User: An exposed methionine juts from a helix of my target, a DUF1064 domain-containing protein from Bacillota. How does my 90-residue minibinder meet that surface?

Target: MPLNGYKSLCQEQQAIIVSSEQGRQHRAINSDRCFVTHYQIDGAVIRTGLRCDYLLINEDKSDAYLIELKGTDIVHAVDQLEATAQTLKQALQNYHIKYRLVHTKARTHALMETKFIKFRQRHGKPGEFLHRENTLEETI

Starting binder: MIKFLIELYNDNDDELEKIEFEVKITVKEAIKLAEKLAEAIVKERGAELAEVKMDRDGNELYGAVLARDKDGNIHEAADIIVKFSDEDEN

Structure prediction before any mutation:
Amino acid sequence: MPLNGYKSLCQEQQAIIVSSEQGRQHRAINSDRCFVTHYQIDGAVIRTGLRCDYLLINEDKSDAYLIELKGTDIVHAVDQLEATAQTLKQALQNYHIKYRLVHTKARTHALMETKFIKFRQRHGKPGEFLHRENTLEETI
Amino acid sequence: MIKFLIELYNDNDDELEKIEFEVKITVKEAIKLAEKLAEAIVKERGAELAEVKMDRDGNELYGAVLARDKDGNIHEAADIIVKFSDEDEN
Repeated sequence: MPLNGYKSLCQEQQAIIVSSEQGRQHRAINSDRCFVTHYQIDGAVIRTGLRCDYLLINEDKSDAYLIELKGTDIVHAVDQLEATAQTLKQALQNYHIKYRLVHTKARTHALMETKFIKFRQRHGKPGEFLHRENTLEETI
Repeated sequence: MIKFLIELYNDNDDELEKIEFEVKITVKEAIKLAEKLAEAIVKERGAELAEVKMDRDGNELYGAVLARDKDGNIHEAADIIVKFSDEDEN
């Protein structure tokens, strides 16, 4: 477990793991009943600086999901995801980091910002970065 | 030589294909080529080009290709990245 000493939201073979904020959610469907650990990062794991909202670890598959729930400022959201990955680099060194962004309706200008494009390019492997409006549901 | 990298995405943001090539043109001409390629990409998919804008960051240009589907929804069809050297500006 990469964050020993921090309180997790769950540490078991939970069937569905939900990360949510103000009507936006990420829903992880754990159909293989993997051992998962779910953390709230903001305010609990990282108290200062840029950080995302949640971390979901699939221990059986060695996947670490960094999850940000954002209103309209998706350019800032990718900064939060990148900063969290950097801050937790050592703790997550044995995991495949996956980035998840759930937002409200994004303006086309935000989707065209160079910083957002660079983030997509940097994390362009299939499944590495996903963003969705309001709800992102996936099987982990 | 100016280097183009085009990353094509499906509706689930998964990368479909990566296209790379080099061409001997000016940076100004590369911007116009990128816009024409964006139009061709979305037309081949049966969609309309909603927007493309090449933005410069140092010796690189970045542009998201936004497509409008039949239902009017906007999605990212591709990213176009152009890399060049100081020599290519002259």

Advisor: The structures here are models, so read every effect on binding as a prediction, not a measurement. Binder strand residues E51, A64 and L66 surround that methionine, target M112. Binder Y62 lies against target T114, I117 and K118, while binder D13, D57 and D79 form salt bridges with target R132, K118 and R120, respectively. All mutations are in the binder, and residues numbered above 100 are the target's. Each candidate is built on and compared with the template, the best design so far.

User: What does E15N+E51A do?

Advisor: Loop residue E15 grazes target G124, and E51 rests against M112. The pair is predicted to be beneficial and becomes the template. N15 skims G124 and P126, and A51 keeps the M112 contact, although binder D14 and D55 lose hydrogen bonds. Removing a charge beside the nonpolar methionine may help, but neither mutation is tested alone.

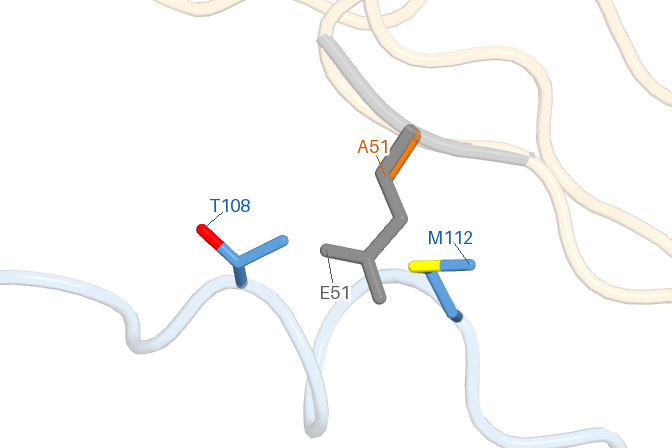
E51A near target T108 and M112, with the old side chain gray, the new one orange and target residues blue. Here and below, any dashes link polar atoms that lie close in one sampled model; the description keeps to bonds found in a majority of the models.

User: How about L5T?

Advisor: L5, on the first strand, only brushes target Q121. The mutation is predicted to be deleterious, so the template stays. T5 makes no lasting target contact. So faint a contact explains little; threonine may instead weaken the binder's own packing.

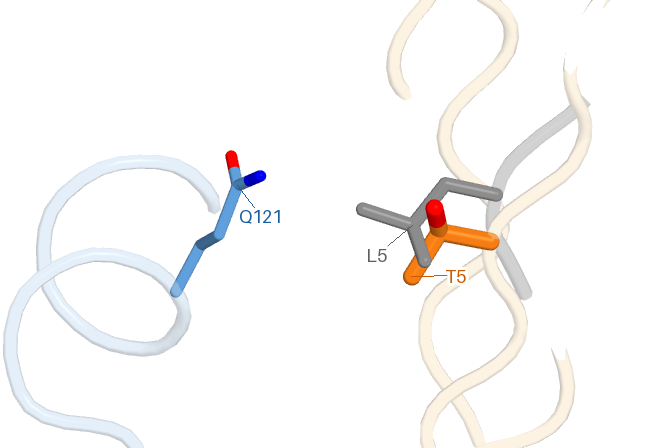
L5T beside target Q121.

User: And E76I?

Advisor: E76, on the sixth strand, lies against target R120, forms a salt bridge with it and hydrogen bonds to H131. Isoleucine is predicted to be beneficial and is carried forward. It gives up both polar links but stays against R120, and binder D13 settles onto H131. A nonpolar side chain may suit the arginine's hydrocarbon stem, especially as binder D79 already pairs with its charge.

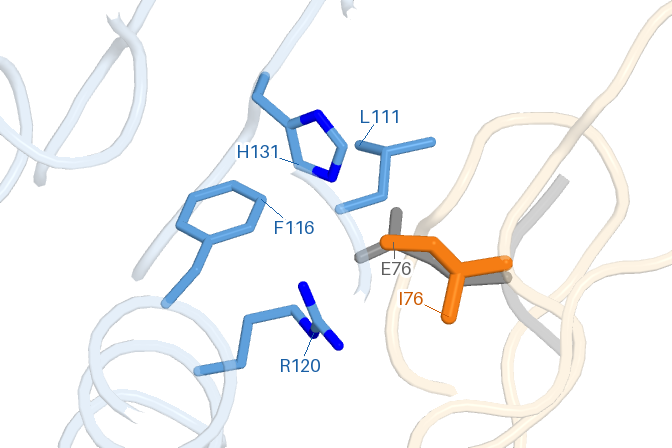
E76I among target L111, F116, R120 and H131.

User: What happens with K53Q+L66A+D79Y?

Advisor: K53 grazes target M112, L66 covers T108, L111 and M112, and D79 touches I117 while pairing with R120. This candidate is predicted to be strongly deleterious and is dropped. The binder shifts: Q53 and A66 meet M112, while Y79 contacts I117 and R120 and hydrogen bonds to the L111 backbone. Despite new polar links elsewhere, reduced nonpolar coverage and the missing D79 salt bridge are plausible costs.

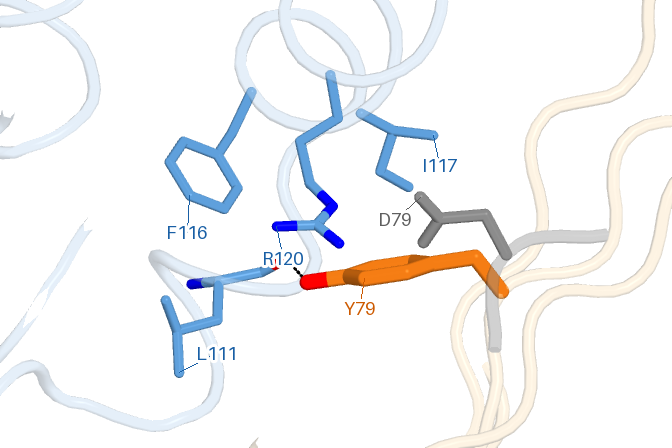
D79Y with target L111, F116, I117 and R120.

User: What about D13S+Y62K+D79E?

Advisor: D13 leans on target H131, Y62 spans T114, I117 and K118, and D79 engages I117 and R120. The combination is predicted to be severely deleterious, leaving the template in place. The binder cannot be positioned reliably, so its new contacts are unknown. Replacing an aromatic ring with a positive charge near K118 could be unfavorable, but that effect is not isolated.

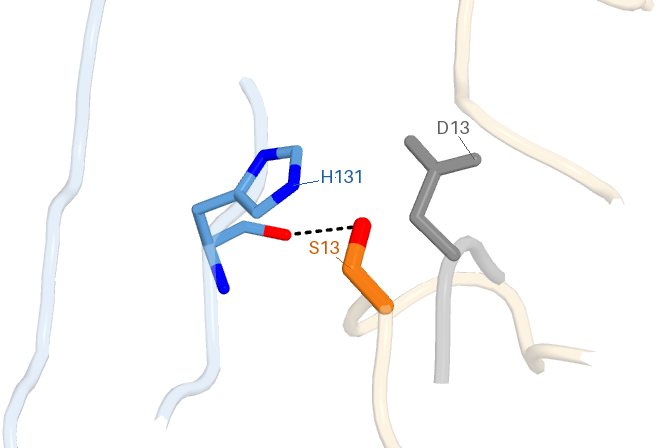
D13S near target H131.

User: How does V52F+D55E+D79F fare?

Advisor: V52 and D55 lightly touch target M112, D55 also skims T114, and D79 holds its I117 contact and R120 salt bridge. A strongly deleterious effect is predicted, and nothing is kept. F52 remains marginal, and E55 hydrogen bonds to T114 near the like-charged E113. F79 lies against I117 and R120 but cannot pair with the charge, and binder D13 leaves H131. Losing aspartate 79 is a recurring suspect, though always alongside other mutations.

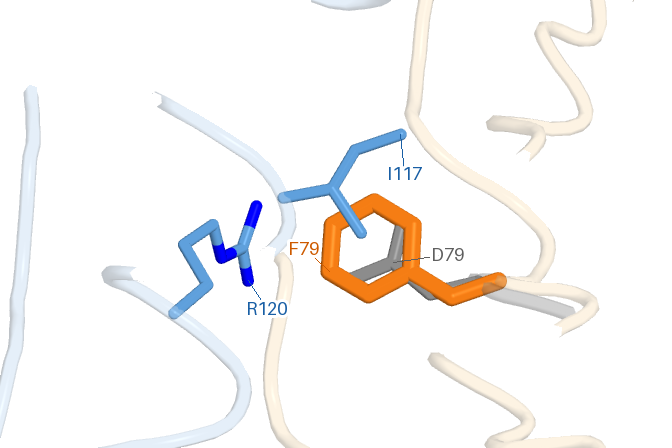
D79F beside target I117 and R120.

User: What is the effect of L5V+E7F?

Advisor: In this template, L5 rests on target Q121, which its strand neighbor E7 just reaches. The pair is predicted to be neutral, so the template holds. V5 loses steady contact while F7 settles against Q121, perhaps trading one contact for an equivalent one.

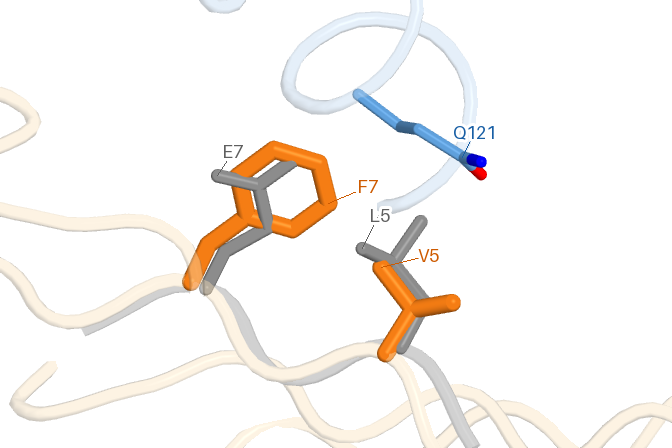
L5V+E7F around target Q121.

User: And L66F alone?

Advisor: L66, on the fifth strand, fits against target T108, L111 and M112. Phenylalanine is predicted to be highly deleterious, and leucine stays. The ring reaches L111 and M112 but not T108, and binder D79 loses its packing against I117. A rigid, flat ring probably fits this patch poorly, however hydrophobic it is.

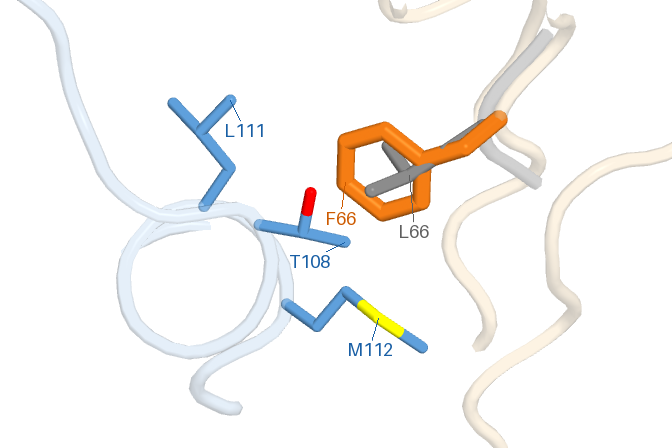
L66F with target T108, L111 and M112.

User: What comes of N12L+G63P+A64L?

Advisor: N12 makes a backbone hydrogen bond with target R132, G63 grazes I117, and A64 nestles against M112 and I117. Predicted to be strongly deleterious, this candidate is set aside. No dependable bound arrangement emerges. Proline could disrupt the strand's hydrogen bonding, or leucine could crowd the space alanine fills.

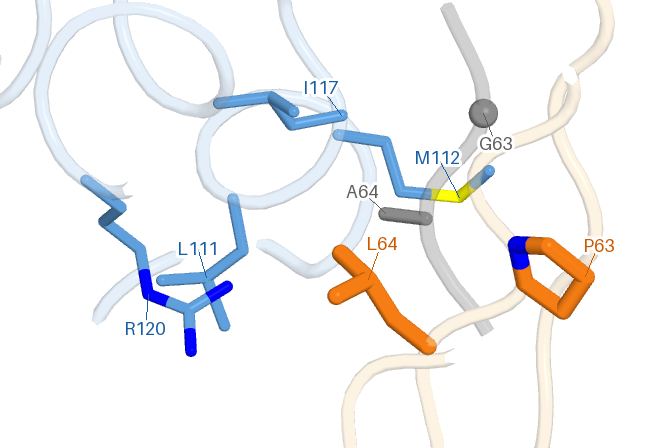
G63P+A64L near target L111, M112, I117 and R120.

User: How about E7S+D55E?

Advisor: E7 has only a glancing contact with target Q121, as D55 does with M112 and T114. Together the mutations are predicted to be beneficial, giving a new template. S7 hydrogen bonds to Q121, as binder Y9 and D79 now do too. The longer E55 bonds to T114 despite nearby E113. The added hydrogen bonds may outweigh that repulsion, though the credit cannot be divided.

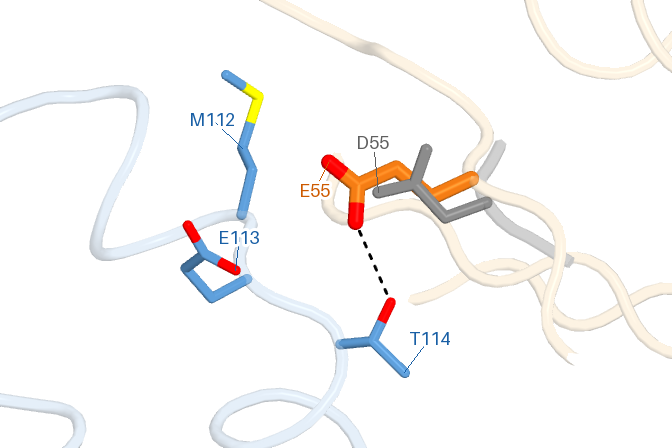
D55E beside target M112, E113 and T114.

User: What does Y9L+I81L change?

Advisor: Y9 hydrogen bonds to target Q121, and I81 sits against it. The change is predicted to be deleterious and is not adopted. L9 merely brushes R120, L81 has no stable contact, and binder D79 loses its bond to Q121. Binder N15 gains a hold on G124, apparently too little to offset the losses around the glutamine.

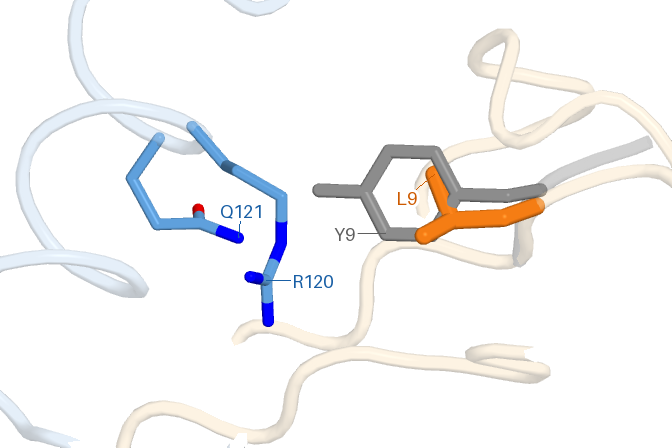
Y9L with target R120 and Q121.

User: And N15F?

Advisor: N15 skims G124 and P126 in a target loop. The prediction is neutral, so asparagine stays. F15 lies against P126 and binder D14 gains a salt bridge with R132, but Y9 loses its bond to Q121. These changes may cancel.

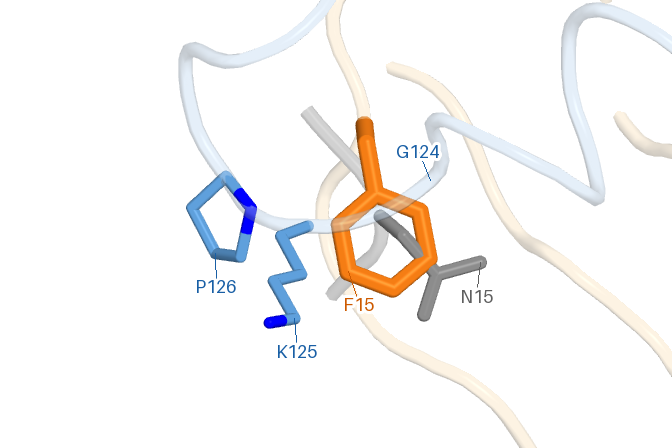
N15F near target G124, K125 and P126.

User: What about N12E+V52F?

Advisor: N12 hydrogen bonds to target R132, and V52 scarcely reaches M112. This pair is predicted to be neutral, and the template is unchanged. E12 makes a backbone hydrogen bond with R132 without forming a salt bridge, and F52 stays peripheral, so the interface seems to gain little.

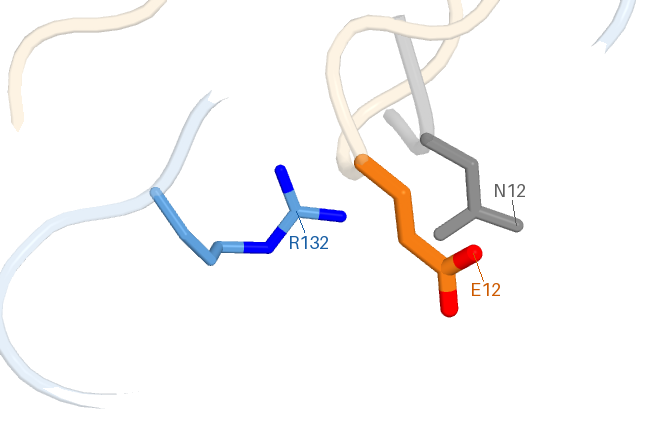
N12E beside target R132.

User: How does A51W+L66H+I76W turn out?

Advisor: A51 contacts target M112, L66 covers T108, L111 and M112, and I76 now meets both L111 and R120. The three together are predicted to be strongly deleterious and are discarded. The binder moves: W51 hydrogen bonds to E113, W76 lies against E113 and F116, and H66 only grazes T108 and E113. Hydrogen bonds from binder Y9 and E55 disappear. The bulkier rings probably push the sheet out of its snug position.

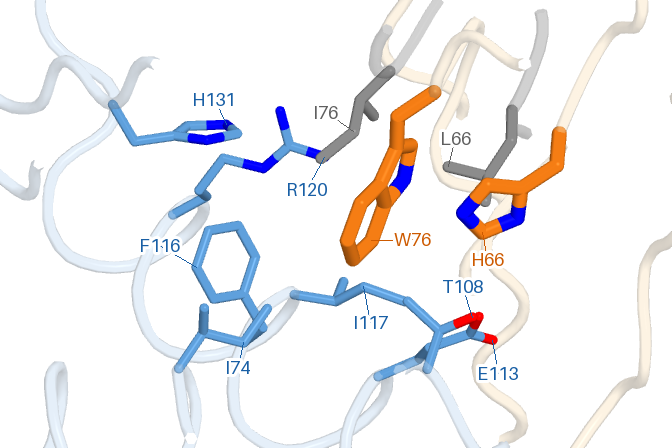
L66H+I76W with target residues including T108, E113, F116 and R120.

User: What happens with D14A?

Advisor: In the current template, loop residue D14 hydrogen bonds to the backbone of target G127. Alanine is predicted to be neutral and is not retained. It has no persistent target contact, suggesting that this bond contributes little, perhaps because water can replace it.

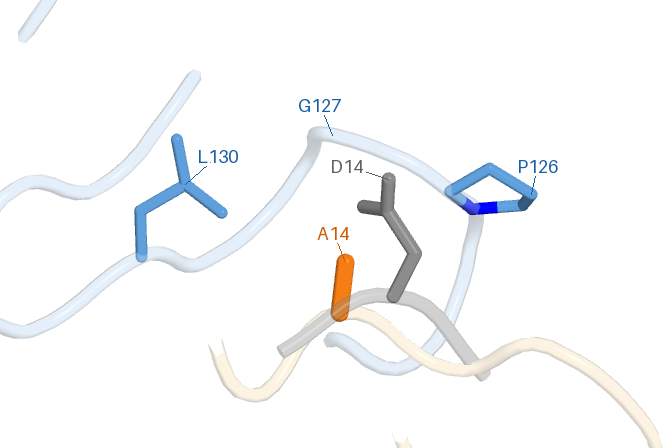
D14A near target P126, G127 and L130.

User: And N15F+V52F+L66M?

Advisor: N15 brushes target G124 and P126, V52 grazes M112, and L66 spans T108, L111 and M112. This combination is predicted to be beneficial and becomes the template. F15 lies along G124, K125 and P126, F52 remains marginal, and M66 keeps leucine's partners. Binder Y9 now rests on R120 and D14 pairs with R132, while Y9 and D79 lose their bonds to Q121. N15F and V52F each appear in neutral candidates, which points toward the flexible methionine, but a joint effect is also possible.

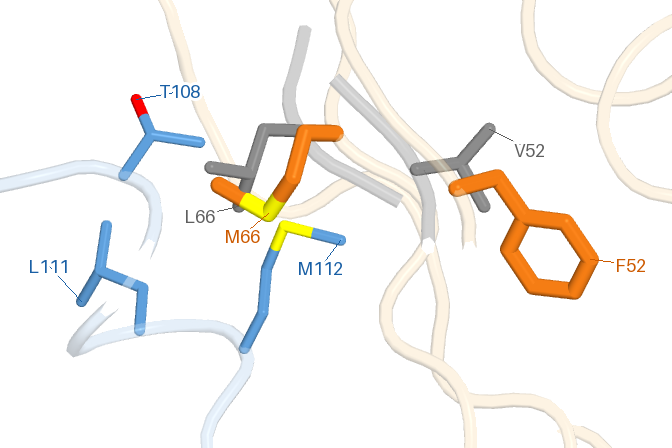
V52F+L66M with target T108, L111 and M112.

User: Which design is best overall?

Advisor: That latest template, carrying E7S+E15F+E51A+V52F+D55E+L66M+E76I. Relative to the start, the set is predicted to be strongly beneficial, and the interface is modeled with confidence.

Final binder: MIKFLISLYNDNDDFLEKIEFEVKITVKEAIKLAEKLAEAIVKERGAELAAFKMERDGNELYGAVMARDKDGNIHIAADIIVKFSDEDEN

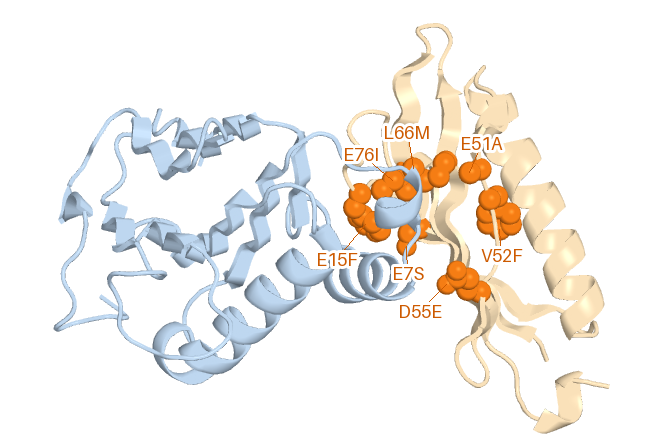
The whole final complex, with the target pale blue, the binder pale orange and side chains that differ from the start as orange spheres.

User: So what does this target want from a binder?

Advisor: The predictions favor a close nonpolar fit around target L111, M112 and I117. On the binder, that means alanine at 51 and 64, methionine or leucine at 66, and isoleucine rather than glutamate at 76. The best design also keeps Y62 across the target helix, D57 paired with K118, and D79 paired with R120.

Around that center, the favored arrangement has E55 bonding to T114, Y9 against R120 and I81 against Q121. The binder loop from 12 to 15 meets target G124 to P126 and L130 to R132, and appears tolerant at 12, 14 and 15.

The models argue most directly against phenylalanine at 66 and threonine at 5. They also disfavor candidates that replace Y62 or D79, change Y9 and I81 together, put proline at 63, or add bulk at 51, 64 or 76, though those warnings come from combined mutations.